# Designing a minibinder against a TfoX N-terminal domain-containing protein

The target is a TfoX N-terminal domain-containing protein from Acidobacteriota.

Target sequence: MKQKRSSPPKLPATSEQMKAWSAALAGEAGGWPQIKTRGFFGFTALYRNDRIFALLPRTRGMETANSLAFKLESAAASVRRRLEKDARIGSTQMQNARWFTFELSSDGDLHDALGWLSMAYEAAGKTTKSS

Starting binder sequence: QQETAEDIFDRLLQAFQEAGFDDDDDDDDDDDDDEAQRIFYMMWMYLSSPGGNPRRSLRRLNRLLRLFQRYLRRRRRQ

In silico complex, binder last:
């Protein structure tokens, strides 16, 4: 009788370097208004006003050991063009993707990662809920 | 108008935040949170490689969300 394969394996374990990068990113973002952080299954989740905008690796990486995830709730065309040009960025395969990944490979990527987190944070504050 | 697959994923993340558990959940390779991580990973896989039938995909994502919400209720009783 053939063994039934269980669900997919867990997300990859993150590296020690990525833990340090995540801590630096969380430290910088922690000073932003109305930030809340929560542990989430190997990630540190970042919220602005109870709207999640990022998952930073703590023990797991998003798809790769050194990838974080961020959400652009809305994005101008120029921002979407920047996302498409950045080889470190992956997205969901959804037609109107709002979730993206950024893979860090060196300390030089940290500044750009923080820039994307800042854009995600700003987007989380821009509401599409109009009354 | 119509809820997207990413909307369902966002509801999972928001449900966890609203459950109000501890802020630091260290998930080692013990079995205690393995199912919840699997649900999260399966949702991400669907977003990253959606199936052919959009309605079937949405139904499956909603089922995963309900399973995750059940997990949260069980964890809350701990």
């Amino acid at each position: 009788m053939k063994q039934k394969r269980s669900s997919p394996p867990k997300l990859p374990a993150t590296s020690e370097q990525m833990k340090a990068w995540s801590a630096a990113l969380a430290g910088e973002a922690g000073g932003w208004p109305q930030i809340k952080t929560r542990g989430f299954f190997g990630f540190t989740a970042l919220y602005r006003n109870d709207r999640i905008f990022a998952l930073l690796p703590r023990t797991r990486g998003m798809e790769t050991a050194n990838s974080l995830a961020f959400k652009l709730e809305s994005a101008a065309a120029s921002v979407r063009r920047r996302l498409e040009k950045d080889a470190r960025i992956g997205s969901t395969q959804m037609q109107n993707a709002r979730w993206f990944t950024f893979e860090l490979s060196s300390d030089g990527d940290l500044h750009d990662a923080l820039g994307w987190l800042s854009m995600a944070y700003e987007a989380a504050g821009k509401t599409t809920k109009s009354s | 108008q119509q809820e997207t697959a990413e909307d369902i994923f966002d509801r999972l993340l928001q449900a966890f935040q609203e459950a109000g558990f501890d802020d630091d959940d260290d998930d080692d390779d013990d079995d205690d949170d393995d199912e919840a991580q699997r649900i999260f990973y399966m949702m991400w896989m669907y977003l990253s490689s959606p199936g052919g039938n959009p309605r079937r995909s949405l139904r499956r994502l909603n089922r995963l969300l309900r399973l995750f919400q059940r997990y949260l209720r069980r964890r809350r009783r701990q």

Every structure and every binding outcome described here was computed from models of the binder and target together; none was measured.

## Alanine 5 to isoleucine, tyrosine 71 to tryptophan

This variant changed Ala5, near the start of the binder's first helix, and Tyr71 in its third. For alanine 5 to isoleucine with tyrosine 71 to tryptophan, predicted binding to the target was lower, so the starting design remained the current lead. Ala5 had rested on the target's Met94 and Tyr71 on its Phe41; neither replacement kept a steady contact. Nearby, Glu6 lost its hydrogen bonds to the target's Thr92 and to the backbone of Trp99. The larger side chains probably did not fit where the smaller ones had, though the model cannot say which change mattered more.

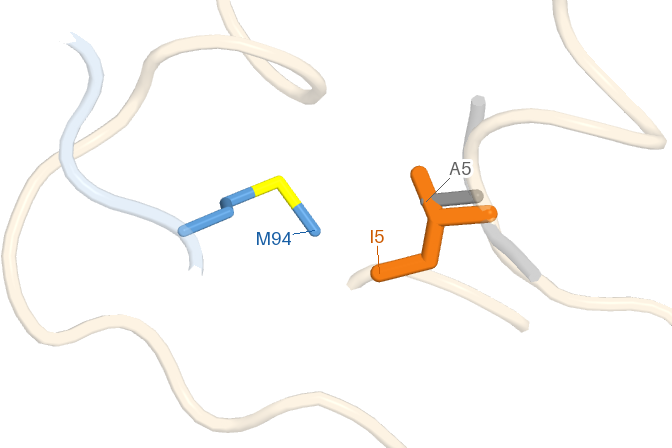
Alanine 5 to isoleucine beside the target's Met94, with the old side chain in gray, the new one in orange and the target in blue. Each close-up shows one of several predicted models, with close polar atoms joined by dashes; the discussion ignores those that don't recur across predictions.

## Aspartate 10 to threonine, glycine 20 to glutamine, alanine 36 to isoleucine

These changes fell in helix 1, the loop after it and the start of helix 2. Together they were predicted to be strongly unfavorable for binding, and the current lead stood. In the lead, Asp10 formed salt bridges with the target's Lys71 and Arg98 and a hydrogen bond to Trp99. Gly20 made only light contact with Arg38, and Ala36 sat against Phe41. The variant gave no reliable model, so its new contacts are unknown. A likely contributor is that threonine carries no charge to pair with the two basic residues.

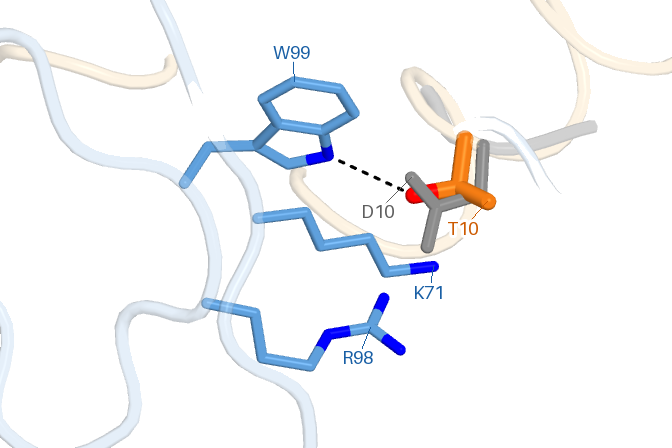
Aspartate 10 to threonine, shown with the target's Lys71, Arg98 and Trp99.

## Alanine 5 to leucine, glutamate 6 to aspartate, aspartate 7 to asparagine

Three neighbors at the start of helix 1 changed at once. The trio likely made the binder, relative to the current lead, a much looser binder by prediction, and it was set aside. Glu6 had been a busy residue, with a salt bridge to the target's Arg98, hydrogen bonds to Thr92 and to the backbone of Arg98 and Trp99, and packing along Met94, Ala97, Arg98 and Trp99. Asp7 also paired with Arg98, and Ala5 touched Met94. The replacements could not be placed with confidence. Asparagine 7 is neutral, so losing its charge opposite Arg98 may have hurt.

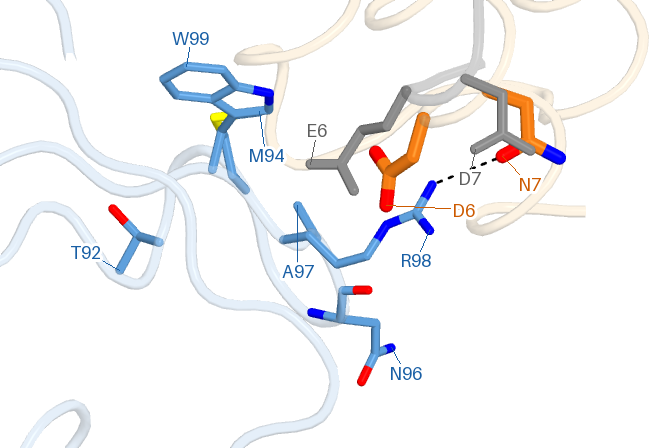
Glutamate 6 to aspartate and aspartate 7 to asparagine, near the target's Thr92, Met94, Asn96, Ala97, Arg98 and Trp99.

## Phenylalanine 21 to asparagine, aspartate 29 to serine

Both changes lay in the long loop between helices 1 and 2. For phenylalanine 21 to asparagine with aspartate 29 to serine, binding was predicted to be lower, and the lead was unchanged. The backbone of Phe21 had hydrogen-bonded to the target's Arg38, while Asp29 formed a salt bridge with Arg60. No trustworthy placement emerged for either new residue. Serine cannot replace the negative charge facing Arg60, which may explain part of the loss.

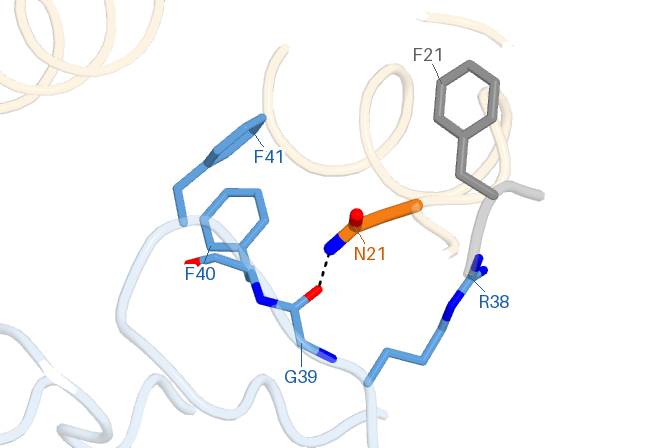
Phenylalanine 21 to asparagine, with the target's Arg38, Gly39, Phe40 and Phe41.

## Glutamate 6 to asparagine, aspartate 7 to glutamate, leucine 12 to isoleucine

This variant returned to the Arg98 end of helix 1 and added a change one face over, at Leu12. The combination was predicted to be highly unfavorable for binding, and the current lead was kept. Glu6 and Asp7 both paired with the target's Arg98 in the lead, and Leu12 lay against Phe40. Again the new side chains had no dependable position. Glutamate 7 keeps its charge but asparagine 6 does not, so a weaker hold on Arg98 is a reasonable suspicion.

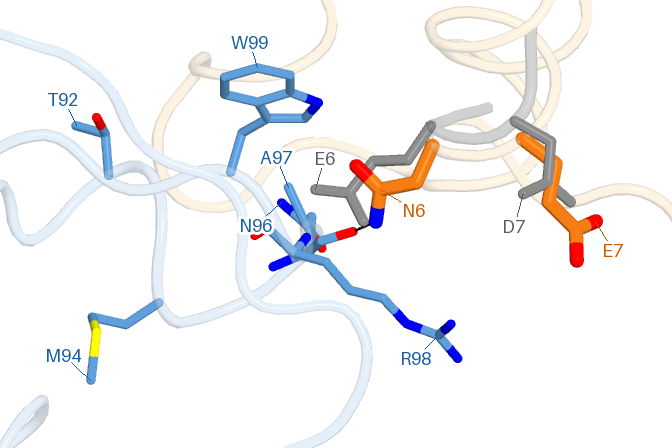
Glutamate 6 to asparagine and aspartate 7 to glutamate, near the target's Thr92, Met94, Asn96, Ala97, Arg98 and Trp99.

## Aspartate 23 to serine, aspartate 25 to glycine

Two acidic residues in the long loop became small ones. The pair likely made the binder, relative to the current lead, a tighter binder by prediction, and it became the new lead. Before, Asp23 only grazed the target's Gly39 and Asp25 only grazed Arg58. Afterward, the backbone of Ser23 hydrogen-bonded with the backbone of Gly39 and Phe40 and also reached Arg58, while its side chain region met Phe41. Gly25 touched Phe41, Gly42, Arg58 and Thr59 lightly. The smaller residues may have let the loop settle closer to the target.

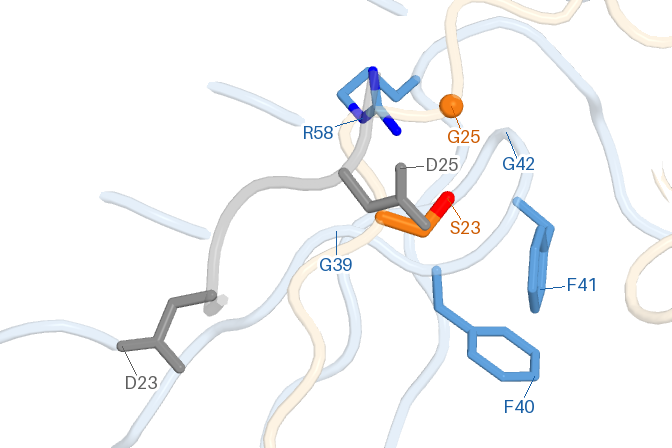
Aspartate 23 to serine and aspartate 25 to glycine, with the old binder laid onto the new pose, near the target's Gly39, Phe40, Phe41, Gly42 and Arg58.

## Alanine 5 to arginine, phenylalanine 16 to isoleucine, tyrosine 41 to tryptophan

Here two changes sat in helix 1 and one in helix 2. For the three together, predicted binding to the target was higher, and they were carried forward. Arg5 exchanged alanine's contact with the target's Met94 for a hydrogen bond to the backbone of Thr92. Ile16 kept the contacts of Phe16 with Phe40 and Phe41. Tyr41 had rested on Lys10 and Leu11; Trp41 kept both, added Arg60, and hydrogen-bonded to the backbone of Phe41. Tryptophan's larger aromatic surface plausibly helped, but the three contributions cannot be separated.

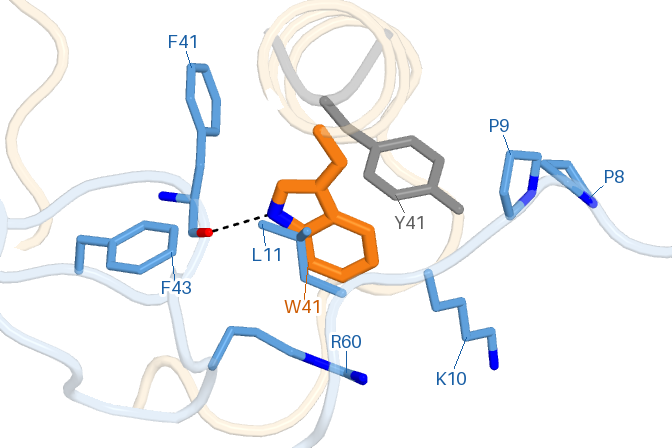
Tyrosine 41 to tryptophan, among the target's Pro8, Pro9, Lys10, Leu11, Phe41, Phe43 and Arg60.

## Threonine 4 to tyrosine, isoleucine 16 to leucine

Thr4 precedes helix 1, and Ile16 lies near that helix's end. The two changes were predicted to be strongly unfavorable for binding, so the lead held. Leu16 still met the target's Phe40 and Phe41, just as Ile16 had. Tyr4 found no lasting partner, where Thr4 had lightly touched Arg98. Elsewhere, Arg5 and Glu6 lost their hydrogen bonds at Thr92, and Gln17 lost one to the backbone of Asp50. The contacts at the changed positions do not account for so large a drop.

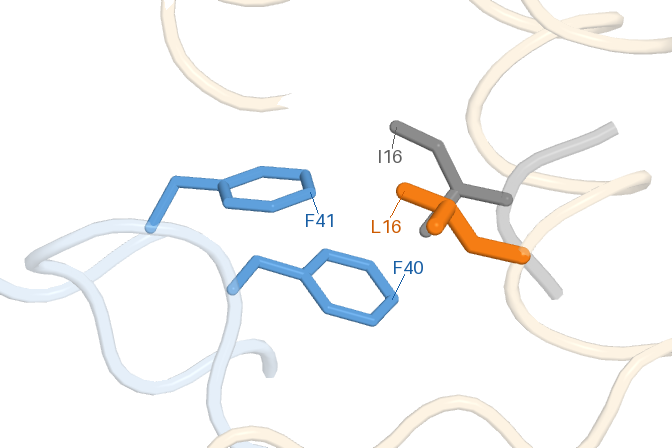
Isoleucine 16 to leucine against the target's Phe40 and Phe41.

## Isoleucine 16 to valine, serine 23 to methionine

This variant trimmed one side chain in helix 1 and enlarged one in the loop. It likely made the binder, relative to the current lead, a much looser binder by prediction, and it was not adopted. Val16 kept the target's Phe40 but lost Phe41. Met23 gained backbone hydrogen bonds with Phe40 and Phe41 beside the one with Gly39, and lay against Phe41, yet it gave up the hydrogen bond from Ser23's side chain to the backbone of Gly39. Methionine's side chain lacks serine's hydroxyl, which fits that one loss but not necessarily the whole decline.

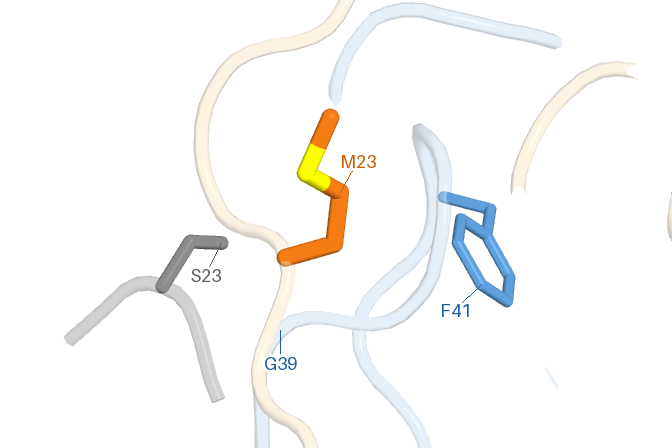
Serine 23 to methionine, with the old binder laid onto the new pose, near the target's Gly39 and Phe41.

## Glutamate 6 to glutamine, glycine 25 to aspartate, alanine 36 to glutamine

The changes were spread over helix 1, the loop and helix 2, and the second restored the starting residue at position 25. For this set, binding was predicted to be far lower, and the current lead stayed. Glu6 still bridged to the target's Arg98 in the lead, Gly25 brushed Arg58, and Ala36 rested on Phe41. The variant yielded no reliable pose. Glutamine is close to glutamate in size but neutral, so the missing charge opposite Arg98 is a likely factor.

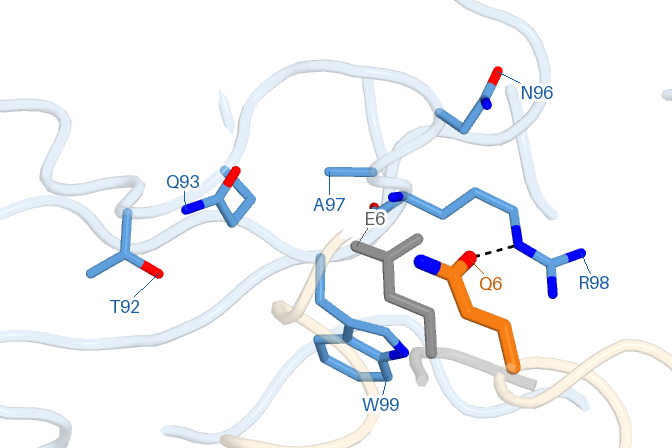
Glutamate 6 to glutamine, with the target's Thr92, Gln93, Asn96, Ala97, Arg98 and Trp99.

## Phenylalanine 9 to isoleucine, glutamine 17 to lysine

Both positions are in helix 1. The double change was predicted to be very unfavorable for binding, and the lead did not move. Phe9 had lain against the target's Trp99, while Gln17 contacted Tyr47 and Asp50 and hydrogen-bonded to the backbone of Asp50. Neither replacement could be located confidently. Isoleucine is greasy but not aromatic, so it may have been a poorer partner for Trp99.

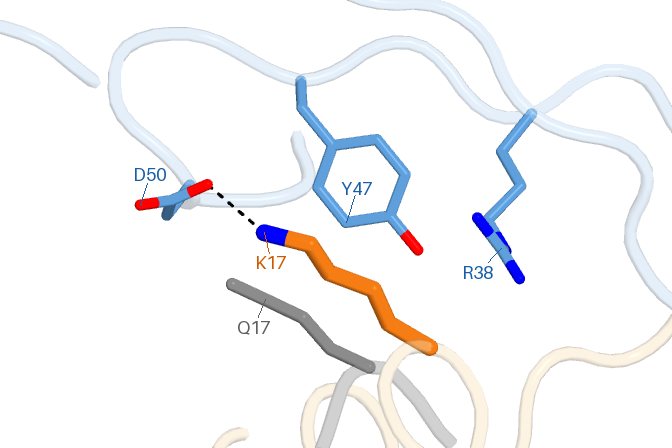
Glutamine 17 to lysine, near the target's Arg38, Tyr47 and Asp50.

## Glutamate 6 to tryptophan, glutamine 37 to tryptophan, tryptophan 41 to aspartate

One change was in helix 1 and two were in helix 2. Together they likely made the binder, relative to the current lead, a far looser binder by prediction, and they were dropped. Trp6 still covered the target's Ala97, Arg98 and Trp99 but lost the salt bridge and hydrogen bonds of Glu6. Trp37 added Gly42 and Arg60 to the existing contact with Phe41. Asp41 paired with Arg60 and kept Leu11, but lost Lys10 and the hydrogen bond to the backbone of Phe41. The new packing and new charge pair apparently did not repay the lost polar contacts.

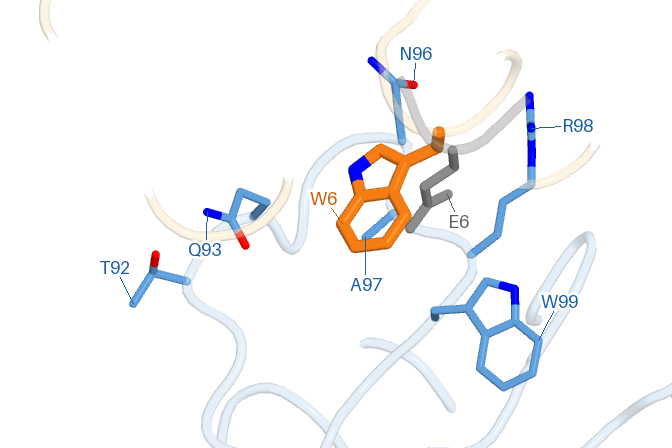
Glutamate 6 to tryptophan, with the target's Thr92, Gln93, Asn96, Ala97, Arg98 and Trp99.

## Threonine 4 to phenylalanine, aspartate 32 to serine, phenylalanine 40 to leucine

These changes touched the residue before helix 1, the long loop and the middle of helix 2. For the three, predicted binding was lower, and the lead was retained. The binder's Phe40 had met the target's Phe40, Phe41 and Phe43; Leu40 met only Leu11, in a pose that had shifted. Ser32 lost the salt bridge Asp32 made with Lys10, and Phe4 gained no steady contact. Leucine's lack of an aromatic ring may have weakened the hold on the target's phenylalanines.

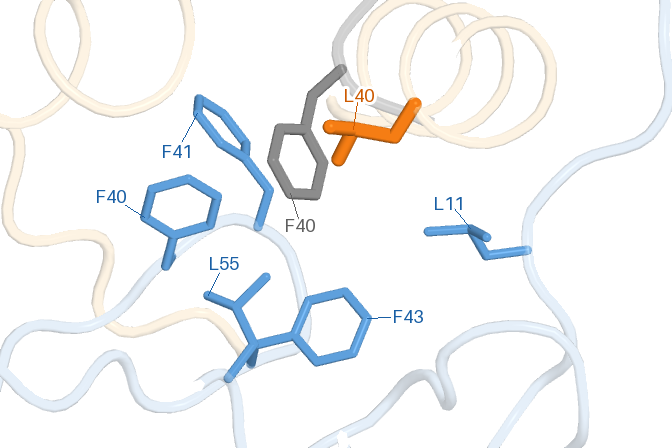
The binder's phenylalanine 40 to leucine, among the target's Leu11, Phe40, Phe41, Phe43 and Leu55.

## Serine 23 to alanine, leucine 47 to threonine

One change was in the loop, the other near the end of helix 2. The pair was predicted to be strongly unfavorable for binding, and the current lead remained. Ala23 lay against the target's Phe41 but lost both the backbone and side-chain hydrogen bonds with Gly39. Leu47 had rested on Thr92; Thr47 made no steady contact. Alanine has no hydroxyl to replace serine's, consistent with part of the loss.

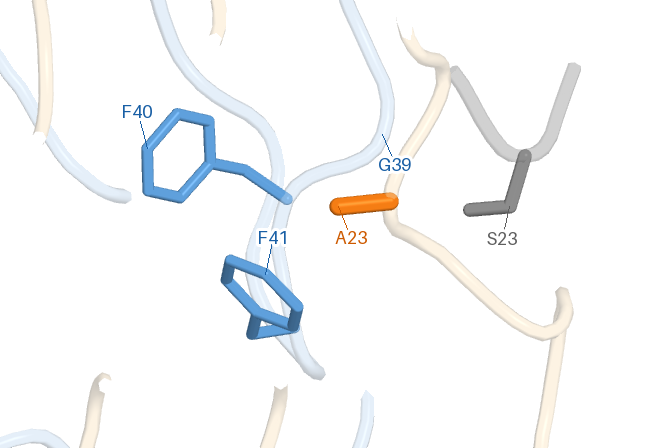
Serine 23 to alanine, with the old binder laid onto the new pose, near the target's Gly39, Phe40 and Phe41.

## Glutamate 6 to asparagine, arginine 38 to glutamine, tryptophan 41 to tyrosine

This variant changed helix 1 once and helix 2 twice. It likely made the binder, relative to the current lead, a much looser binder by prediction, and nothing was carried forward. Asn6 kept hydrogen bonds to the target's backbone, at Asn96 and Arg98, but not the salt bridge. Gln38 held the same contact with Pro8 as Arg38. Tyr41 touched Pro9 and Leu11, losing Lys10, Arg60 and the hydrogen bond to the backbone of Phe41. The smaller ring at position 41 probably covered less of the target.

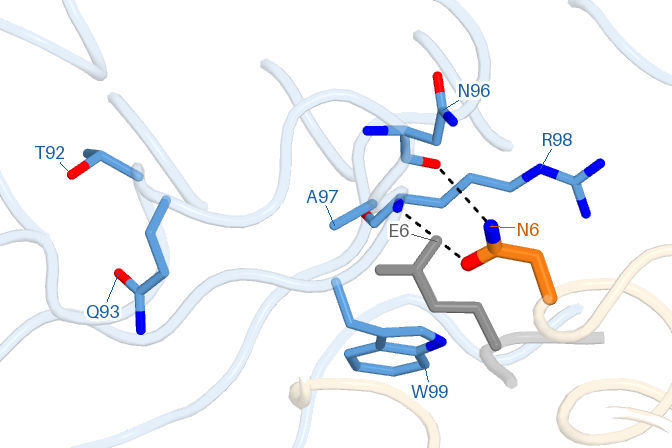
Glutamate 6 to asparagine, with the target's Thr92, Gln93, Asn96, Ala97, Arg98 and Trp99.

## Isoleucine 16 to glycine, aspartate 29 to leucine, alanine 36 to methionine

The changes fell in helix 1, the loop and helix 2. For this combination, predicted binding was steady, and the existing lead was kept. Gly16 only skimmed the target's Phe40, where Ile16 had met both Phe40 and Phe41. Position 29 had no steady contact before or after, and Met36 still sat on Phe41. Arg5, Gln17 and Trp44 each lost a hydrogen bond to the target's backbone, while Phe9 gained Leu55. Gains and losses may have offset one another, but the contacts do not settle it.

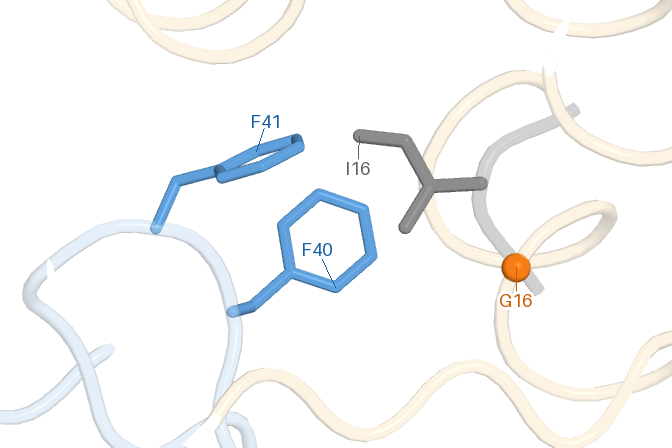
Isoleucine 16 to glycine, near the target's Phe40 and Phe41.

## Aspartate 7 to tyrosine, serine 23 to histidine, leucine 47 to isoleucine

Helix 1, the loop and helix 2 each took one change. The set was predicted to be unfavorable for binding, so the lead was unchanged. Tyr7 only brushed the target's Arg98, where Asp7 had formed a salt bridge. His23 kept the backbone hydrogen bonding with Gly39 but lost the side-chain one, and Ile47 let go of Thr92. Replacing an acid with a neutral residue opposite Arg98 is a probable part of the cost.

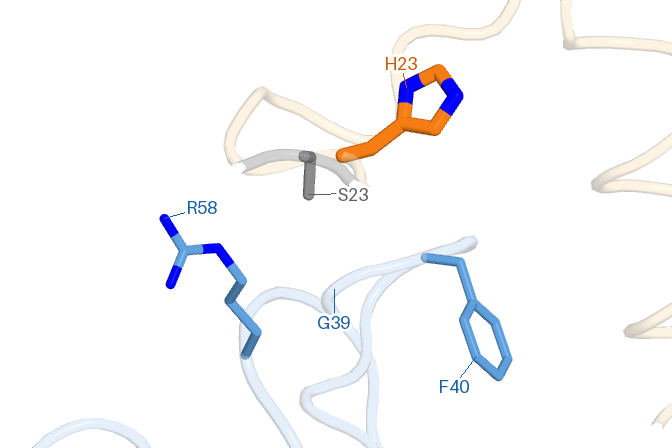
Serine 23 to histidine, near the target's Gly39, Phe40 and Arg58.

## Glutamine 17 to tyrosine, serine 23 to aspartate, leucine 47 to tyrosine

Two tyrosines entered, in helices 1 and 2, and position 23 returned to its starting aspartate. The trio likely made the binder, relative to the current lead, a tighter binder by prediction, and it became the new lead. Tyr17 kept the target's Tyr47 and Asp50, added Arg38, and hydrogen-bonded to Lys36. Asp23 kept its backbone bonding with Gly39 and formed a salt bridge with Arg58. Tyr47 moved from Thr92 to Trp99, with a hydrogen bond to that residue's backbone. Glu6 lost its salt bridge with Arg98 but stayed in contact. Tyrosine offers both an aromatic ring and a hydroxyl, which suits these mixed surroundings.

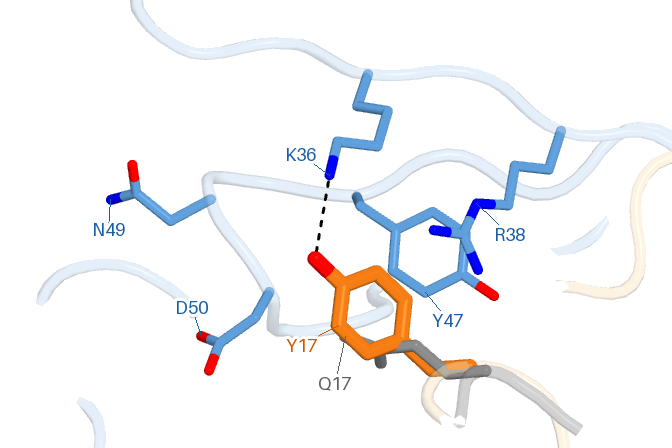
Glutamine 17 to tyrosine, among the target's Lys36, Arg38, Tyr47, Asn49 and Asp50.

## The best design

The last variant was the best overall, with predicted binding far stronger than the starting design's. It differs from the start by Arg5, Ile16, Tyr17, Gly25, Trp41 and Tyr47.

Final binder sequence: QQETREDIFDRLLQAIYEAGFDDDGDDDDDDDDDEAQRIFWMMWMYYSSPGGNPRRSLRRLNRLLRLFQRYLRRRRRQ

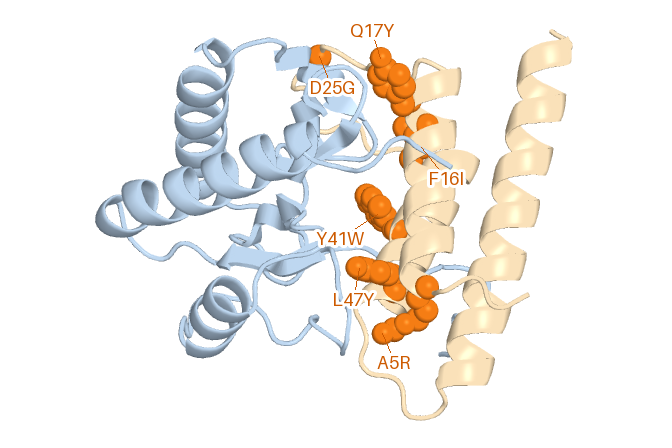
The whole final complex, with the target in pale blue, the binder in pale orange and the side chains that differ from the start as orange spheres.

## What this target wants from a binder

Every variant combined changes, so these lessons are what the predictions favor, not isolated effects.

The target's basic residues favor acids on the binder. Asp7 and Asp10 in helix 1 face Arg98, with Asp10 also reaching Lys71; in the loop, Asp23, Asp30 and Asp32 pair with Arg58, Arg60 and Lys10. Every variant that altered Glu6, Asp7 or Asp10 was predicted to be worse. Glu6 is best kept, although its salt bridge proved dispensable in the final model.

The target's aromatic and greasy surface favors broad side chains: Phe9 and Tyr47 at Trp99, Phe40 at the target's phenylalanines, and Trp41 across Lys10, Leu11 and Arg60. Trp41 came with a gain, and both variants that replaced it fared far worse. At position 47, tyrosine came with a gain, while threonine and isoleucine came with losses. Tyr17 suits its mixed polar and aromatic pocket, where lysine accompanied a large loss.

In the loop, Gly25 is favored over aspartate. Position 23 did well as serine or aspartate and poorly as alanine, methionine or histidine, which points to a small polar or acidic residue there.

Position 16 resists a simple rule: isoleucine came with a gain, leucine and valine with large losses, yet glycine with no clear change. Arg5 is favored over isoleucine or leucine, but its hydrogen bond to Thr92 was absent from the best model, so that contact is not essential.

The main things to avoid are neutralizing the acids that face Arg98, shrinking the aromatics of helix 2, and judging a change by its new contacts alone, since several variants gained packing and were still predicted to bind less well.